# Side-chain changes in a minibinder against S-adenosylmethionine decarboxylase proenzyme

The target is S-adenosylmethionine decarboxylase proenzyme from Thermoprotei: MMGVVSLPRVIGKQVYGSLYECDTTVLGEQKVLEQIVRKAAEEGNMTLLDVKAWKIGDGVSIVAIVLESHITIHTWPEYNFATVDVYSCGSHTDPRKAFLYIVKELKARRYTMNEADRSSEF

The starting design is an 86-residue helical minibinder: SKRERFLLIFEGMRNNLLMMAAEGQDAMLEEMFDAGQKALRRIIKKFAAEGDDDDDDDEEGLLALRDEKMAELRAQIAAVRARRRQ

The two are predicted to dock like this:
């Protein structure tokens, strides 16, 4: 018996950027950043599965694993600088809102925000 | 409806897992498949607790829908993996 498997068009939207002139008191604080990324997932209407974080020198690398993909934050406190990447495959999610929430919580006085369409057909 | 809300969330997870399959992230894919099944159960319980259900939108009906959709996804993952080897 031959099974017929229909493969869908898969949507994927990435919102990413660099955050400048951030609040240094937050950028080195792993626990604070974990709370921020958890709330960012909620703001983007994403289903959070786990948060992994590593302190690397004075900076923090943090990944929120969500059902719909991920959010990452990498910080460089010595430069008041962070990078943020919000990637979501769910049409119900709002990755821009999640990104902007992080911009607000890190108090970035200047930032870039870029969008990429990573949708695919198999 | 609760079924429509569930299906939108499922679609997001499905898309994520199919991308992982296409990229060859097999170990992470298997862990995410299992974690996703559990997360969907929690979401279904939350939806059921919101009250006023049709018989088709109760917890048992939504769990049956999840099982059907997860089986479909497993077949789709296998198909993506097979095409990647070509």
């Amino acid at each position: 018996m031959m099974g017929v498997v229909s493969l869908p068009r898969v949507i994927g939207k990435q919102v990413y950027g660099s955050l400048y002139e951030c609040d240094t008191t937050v950028l080195g604080e792993q626990k604070v950043l974990e709370q921020i990324v958890r709330k960012a997932a909620e703001e983007g209407n994403m289903t959070l599965l786990d948060v992994k974080a590593w302190k690397i020198g004075d900076g923090v690398s943090i990944v929120a694993i969500v059902l719909e993909s991920h959010i990452t934050i990498h910080t460089w406190p010595e430069y008041n600088f962070a990078t943020v990447d919000v990637y979501s495959c769910g049409s119900h999610t709002d990755p821009r809102k999640a990104f902007l929430y992080i911009v607000k919580e890190l108090k970035a006085r200047r930032y870039t925000m870029n969008e990429a369409d990573r949708s695919s057909e198999f | 409806s609760k079924r429509e809300r569930f299906l939108l969330i499922f679609e997001g997870m499905r898309n994520n897992l199919l991308m992982m399959a296409a990229e060859g992230q097999d170990a992470m894919l298997e862990e995410m498949f299992d974690a996703g099944q559990k997360a969907l159960r929690r979401i279904i319980k939350k939806f059921a607790a919101e009250g006023d259900d049709d018989d088709d939108d109760d917890e048992e009906g939504l769990l049956a829908l999840r099982d059907e959709k997860m089986a479909e996804l497993r077949a789709q993952i296998a198909a993506v993996r097979a095409r990647r080897r070509q």

The site is mostly loops. Binder helix 1 lies against target P8, V10, L67 to S69, C89 and H92, and reaches R118, S120 and F122 in the target's C-terminal tail. Helix 2 covers the target's strand residues L49 and I65, while helix 3 meets target V5 to L7 and F122.

All structures and outcomes here come from computation, and none has been measured. Each step alters the baseline, meaning the best binder design so far, and its changes carry forward only if the variant comes out ahead.

## 1. R14E/A75V

According to the prediction, the R14E/A75V variant binds the target worse than the baseline. Binder R14 originally rests on target P8, while A75 only grazes target V5. Glutamate shortens the side chain and reverses its charge, which may spoil the fit, but the variant cannot be placed reliably enough to tell.

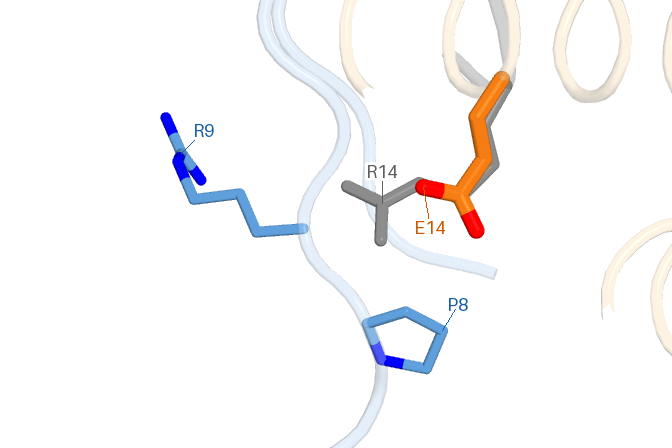
R14E near target P8 and R9, with the old side chain in gray, the new one in orange and target residues in blue. In every panel, a dashed line is a polar contact in that particular model; the text goes by what most predictions agree on, which may be fewer bonds.

## 2. L8S/M13I/R14A

Once L8S/M13I/R14A is introduced, the modelled interaction weakens sharply. In the baseline, binder L8 lies against target H92 and makes a backbone hydrogen bond with it, M13 covers target L67, and R14 meets target P8. No dependable bound structure emerges, plausibly because helix 1 gives up so much packing surface at once.

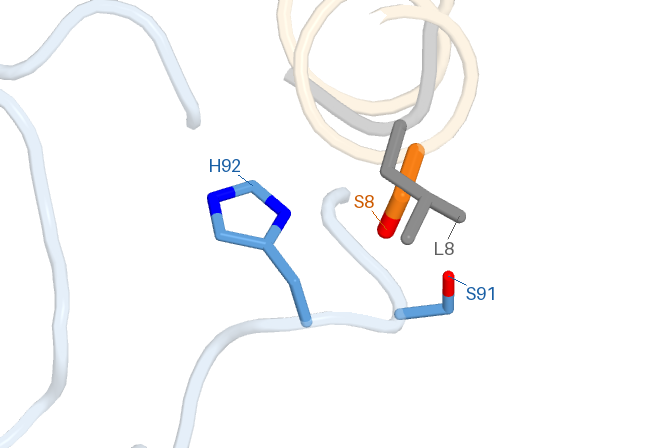
L8S beside target S91 and H92.

## 3. N15Y/A75V/Q76Y

For N15Y/A75V/Q76Y, the computed effect on binding is strongly unfavorable. Binder N15 and Q76 normally hydrogen bond to the target backbone, at C89 and S6 respectively. Tyrosine rings probably cannot reproduce the geometry of those amides, although the variant's position is too uncertain to show it.

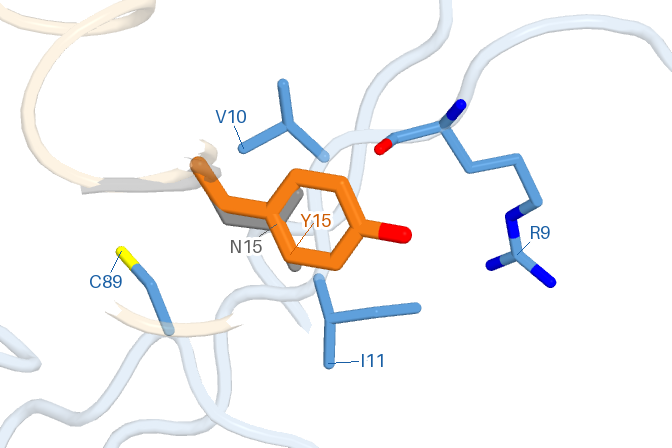
N15Y with target R9, V10, I11 and C89.

## 4. R14E/E23R/A35L

With R14E/E23R/A35L, predicted binding suffers. Binder E23 forms a salt bridge with target R118, so an arginine there could bring like charges together. The variant also replaces R14 and enlarges A35 next to target L49. Without a trustworthy arrangement of the complex, the cause stays open.

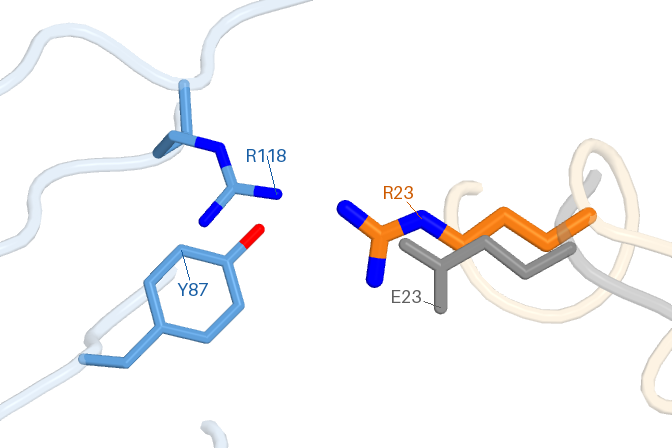
E23R near target Y87 and R118.

## 5. R14Q/L18R/R83A

After R14Q/L18R/R83A, the binder is expected to hold the target more loosely than the baseline does. Binder L18 sits among target P8, V10 and F122, a nonpolar patch unlikely to welcome a charge. Alanine also removes the reach that takes R83 to target L7 and F122. The new contacts are unresolved.

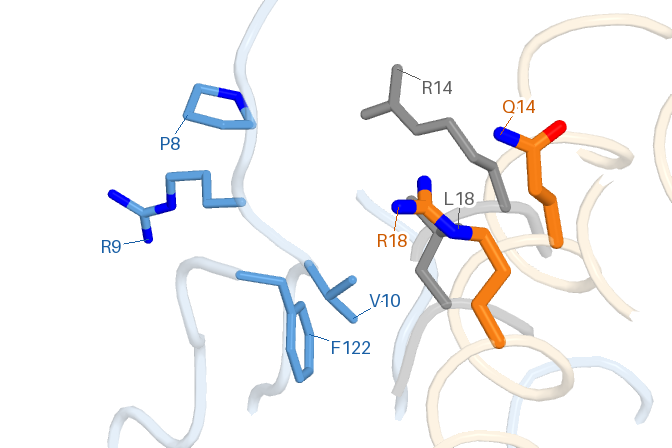
L18R and R14Q with target P8, R9, V10 and F122.

## 6. N16T/Q76I

Introduce N16T/Q76I and what you get is a steep decline in predicted binding. Binder N16 hydrogen bonds to the backbone of target L67 and nestles against target E68, S69 and C89. Threonine may be too short for that job, and isoleucine has no polar group to bond with target S6. The variant finds no convincing placement.

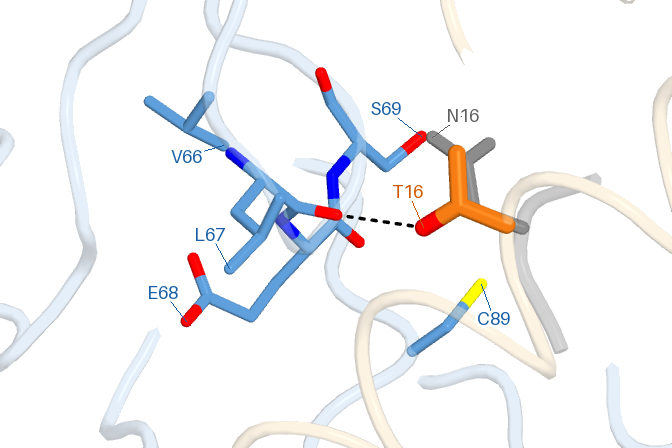
N16T beside target V66 to S69 and C89.

## 7. I9R/M19E

The I9R/M19E variant is predicted to bind better than the baseline. Binder R9 keeps the contact with target H92 and adds a hydrogen bond to target N45. Binder E19 trades methionine's packing against target V10 and S120 for packing and a hydrogen bond with target Y87.

These polar gains apparently outweigh the loss of binder E23's salt bridge to target R118, though neither change is tested alone. Both join the baseline.

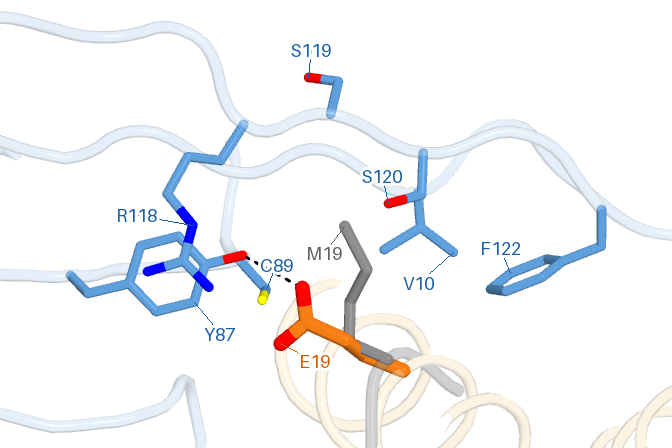
M19E among target V10, Y87, R118 and S120.

## 8. R9V/L18V

Once R9V/L18V is in place, the computed interaction weakens greatly. Binder V9 loses the hydrogen bond to target N45 and only brushes target H92, while V18 keeps leucine's partners. Elsewhere, binder E11 loses a hydrogen bond to target S91, and Q76 lets go of target S6 and L7. The shorter side chains may shift how the whole binder sits.

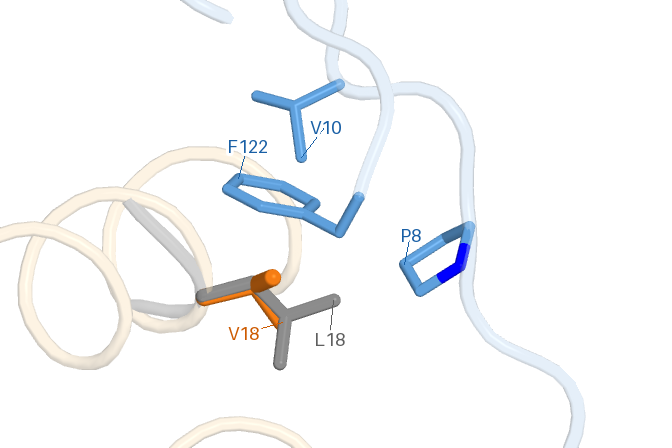
L18V against target P8, V10 and F122.

## 9. N15R/L40F

The predicted effect of N15R/L40F is highly unfavorable for binding. Binder N15 fits against target V10 and C89, whereas L40 hardly reaches target L67. Arginine may be too long to preserve asparagine's bond to the target backbone, but there is no reliable structure to confirm this.

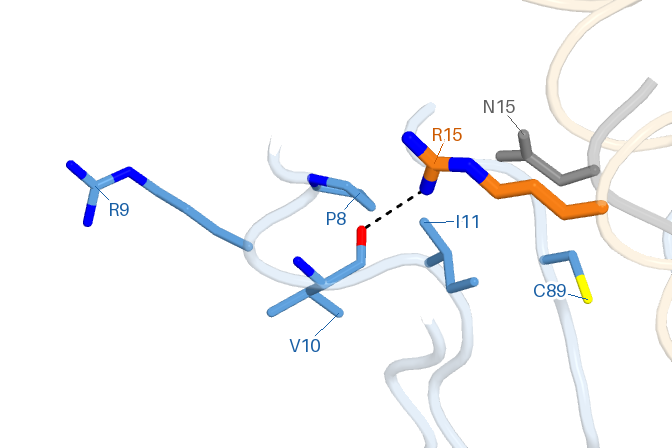
N15R near target P8 to I11 and C89.

## 10. R14L/R83K

With R14L/R83K, modelled binding suffers badly. Binder L14 fails to keep arginine's contact with target P8, and K83, like R83 in this baseline, just skims target F122. Helix 3 also loosens, as Q76 loses its bond to target S6 and V80 leaves target L7. A new salt bridge from binder E19 to target R118 does not compensate.

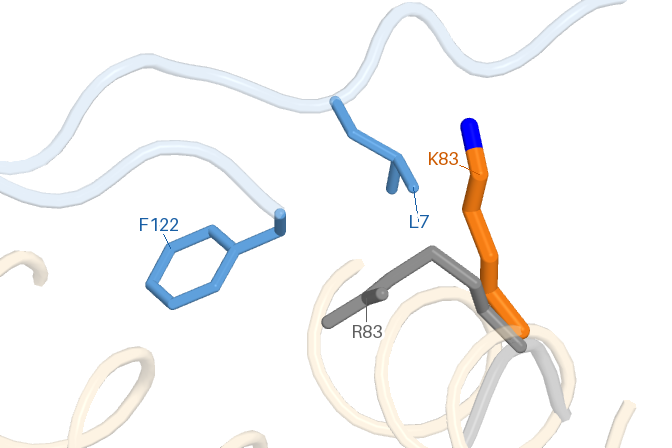
R83K near target L7 and F122.

## 11. L18F/M32E

After L18F/M32E, the binder's predicted grip is looser than the baseline's. Binder F18 still meets target P8, V10 and F122. Binder E32 keeps methionine's contact with target I65 but loses target L49, and a carboxylate probably suits that greasy surface poorly. Binder E11 also parts from target S91, and Q76 from target S6 and L7.

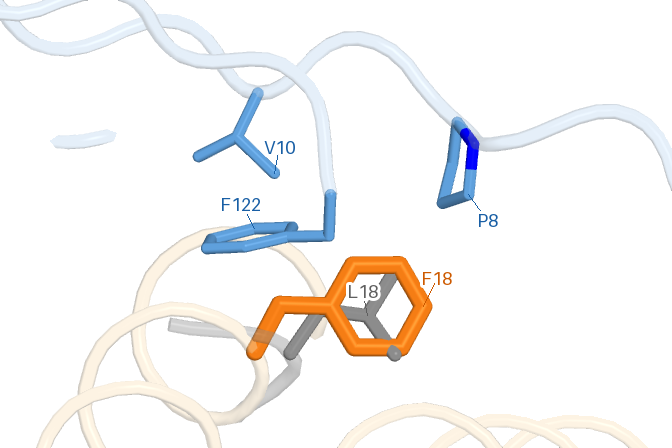
L18F against target P8, V10 and F122.

## 12. M13V/V80F

Introduce M13V/V80F and the result is a large drop in computed binding. Binder M13 normally leans on target L67, and V80 on target L7 and F122. Valine may fall short at the first spot while phenylalanine crowds the second, but how this variant sits is uncertain.

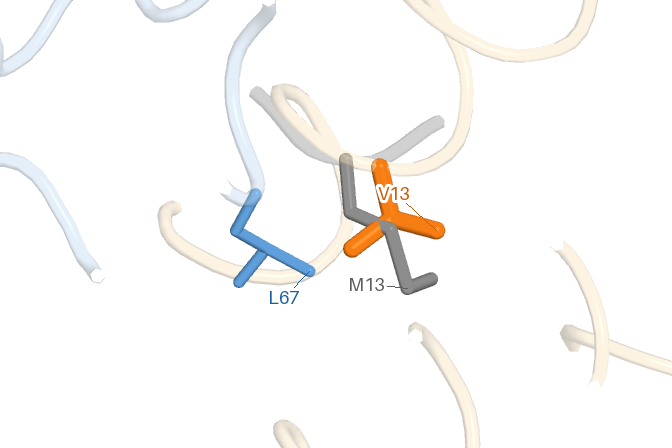
M13V beside target L67.

## 13. R14L/Q76D

According to the prediction, R14L/Q76D binds far worse than the baseline. Neither new side chain keeps a lasting contact, where R14 met target P8 and Q76 engaged target V5, S6 and L7. Binder A79 and V80 also lose target V5 and L7, respectively. The target's N-terminal stretch seems to come loose, and the salt bridge gained between binder E19 and target R118 is again not enough.

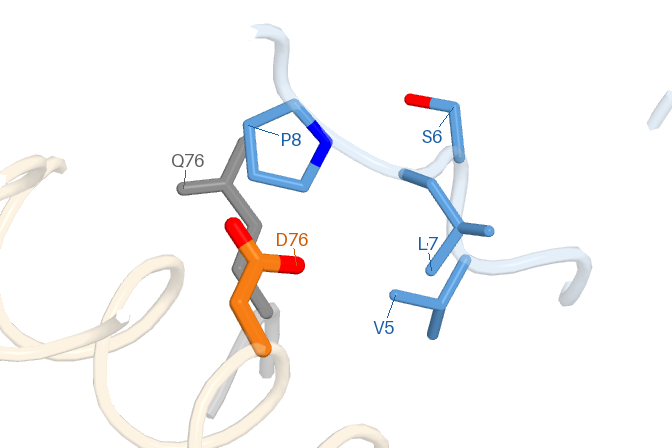
Q76D alongside target V5, S6, L7 and P8.

## 14. L8R/E19W

Once L8R/E19W is introduced, the predicted interaction weakens. Binder R8 preserves both the packing and the backbone hydrogen bond with target H92. Binder W19 spreads over target V10, S120 and F122 but gives up the hydrogen bond to target Y87, suggesting that bulk is a poor substitute for a polar partner here.

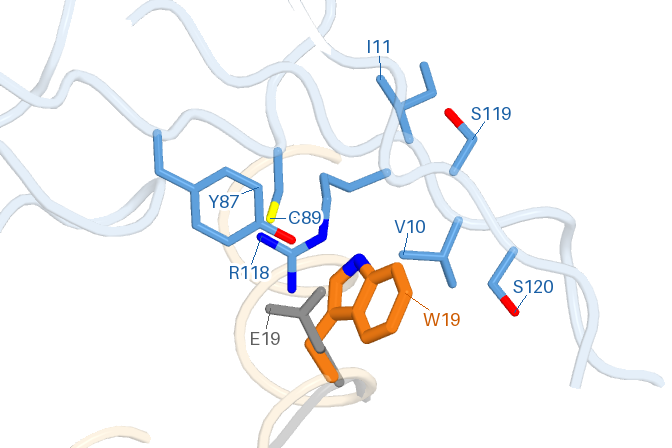
E19W among target V10, Y87, R118 and S120.

## 15. N15V/A75Y

For N15V/A75Y, the modelled effect on binding is very unfavorable. Valine's side chain cannot replace the hydrogen bond from binder N15 to target C89, and tyrosine adds bulk near target V5. The complex is poorly defined, but the setbacks with tyrosine, arginine and now valine at position 15 suggest that asparagine fits specifically.

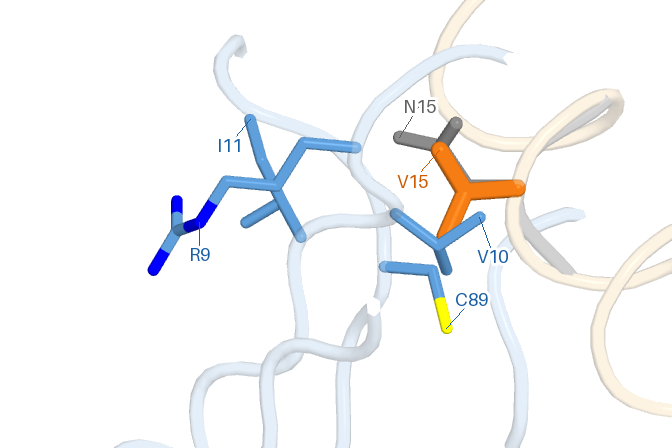
N15V laid onto the earlier design's pose, with target R9, V10, I11 and C89.

## 16. E19D/L40F

As for E19D/L40F, computed binding suffers. Binder D19 retains the hydrogen bond to target Y87 but no longer packs against it, while F40 turns a marginal touch on target L67 into real contact. The hydrogen bond alone may be insufficient at position 19, though phenylalanine could carry a cost of its own.

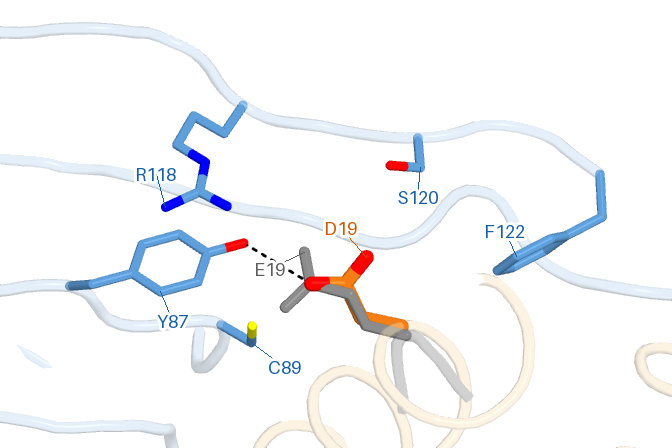
E19D near target Y87, C89, R118 and S120.

## 17. A27E/E31Y/M32V

After A27E/E31Y/M32V, the binder is predicted to hold on more tightly than the baseline does. Binder Y31 hydrogen bonds to target D50, where glutamate had no stable contact and may have been repelled. Binder V32 largely withdraws from target L49 and I65, but A35 now settles against target L49, and E19 gains a salt bridge to target R118. Position 27 has no lasting contact before or after.

Tyrosine is a plausible contributor, but nothing isolates it. All three changes carry forward.

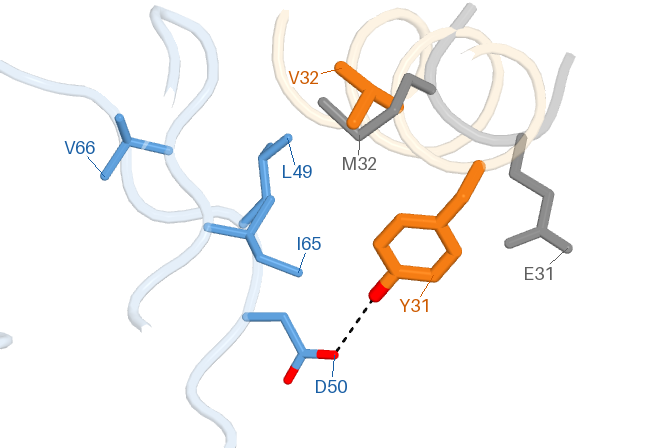
M32V and E31Y with target L49, D50, I65 and V66.

## 18. E19H/A75I

Introduce E19H/A75I and you get an improvement in predicted binding. Binder H19 gives up the salt bridge but keeps a hydrogen bond to target Y87, adds others to target S120 and the R118 backbone, and rests on target V10. Binder I75, like alanine, scarcely meets target V5.

Histidine's mix of ring packing and polar atoms is the likelier explanation. The gain comes despite binder R9 losing its bond to target N45, L18 leaving target P8, and Q76 leaving target V5. Both changes are kept.

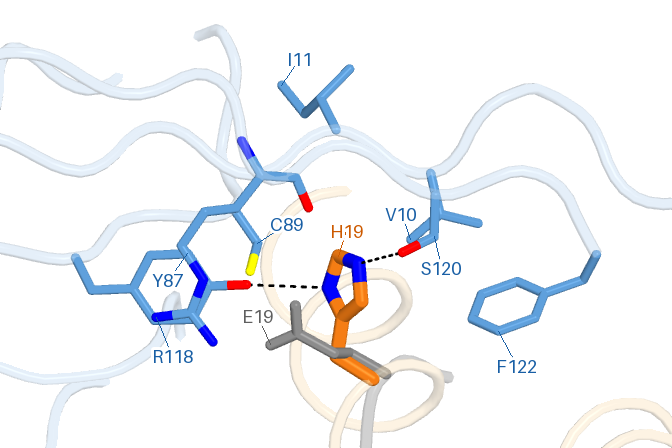
E19H among target V10, Y87, R118 and S120.

## 19. L18S/Y31I/A79F

The L18S/Y31I/A79F variant is computed to bind far worse than the baseline. Binder S18 touches target V10 and F122 instead of L7 and V10, I31 loses target D50, and F79 stays on target V5. Binder E23's salt bridge to target R118, present again in the baseline, disappears along with M28's contact with target I65. Less nonpolar surface at position 18 and the missing hydrogen bond at 31 probably both matter.

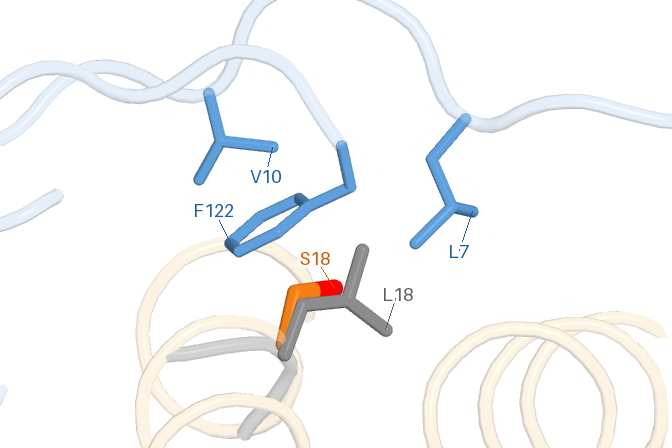
L18S with target L7, V10 and F122.

## The resulting design

The best design overall comes from step 18: SKRERFLLRFEGMRNNLLHMAAEGQDEMLEYVFDAGQKALRRIIKKFAAEGDDDDDDDEEGLLALRDEKMAELRIQIAAVRARRRQ

It differs from the start by I9R/M19H/A27E/E31Y/M32V/A75I. Its predicted binding is far better, and its interface is modelled with confidence.

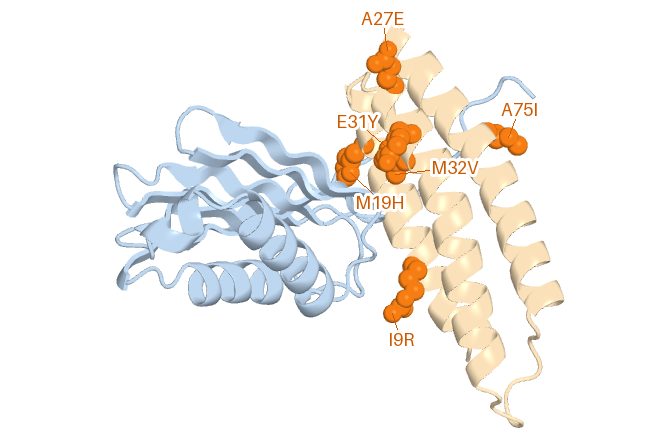
The final complex, with the target in pale blue, the binder in pale orange and side chains that differ from the start as orange spheres.

## What this target wants from a binder

Since every step combines changes, preferences at single positions are inferences. The predictions favor compact amides at the center of helix 1, where N15 and N16 bond to the backbone of target C89 and L67. Binder position 19 does best with a side chain that both packs and hydrogen bonds near target Y87, R118 and S120, histidine being the best tried. On helix 2, the favored design offers Y31 to target D50.

Around these polar anchors, the predictions favor modest nonpolar side chains: M13 on target L67, L18 on target L7 and V10, M28 on target I65, A35 on target L49, A79 on target V5, and A22 and V80 on target F122. Longer polar residues complete the interface, with R9 against target H92, E23 paired with target R118, and Q76 along target L7. Binder R14 also looks worth keeping, since every variant replacing it fares worse, even though it is not among the final contacts.

The predictions argue against replacing binder N15, N16 or Q76, shortening M13, resizing L18, or putting a charge against the nonpolar patches at positions 18 and 32. They also give little support to bulk for its own sake: the rings that stay, H19 and Y31, each bring a hydrogen bond as well as packing.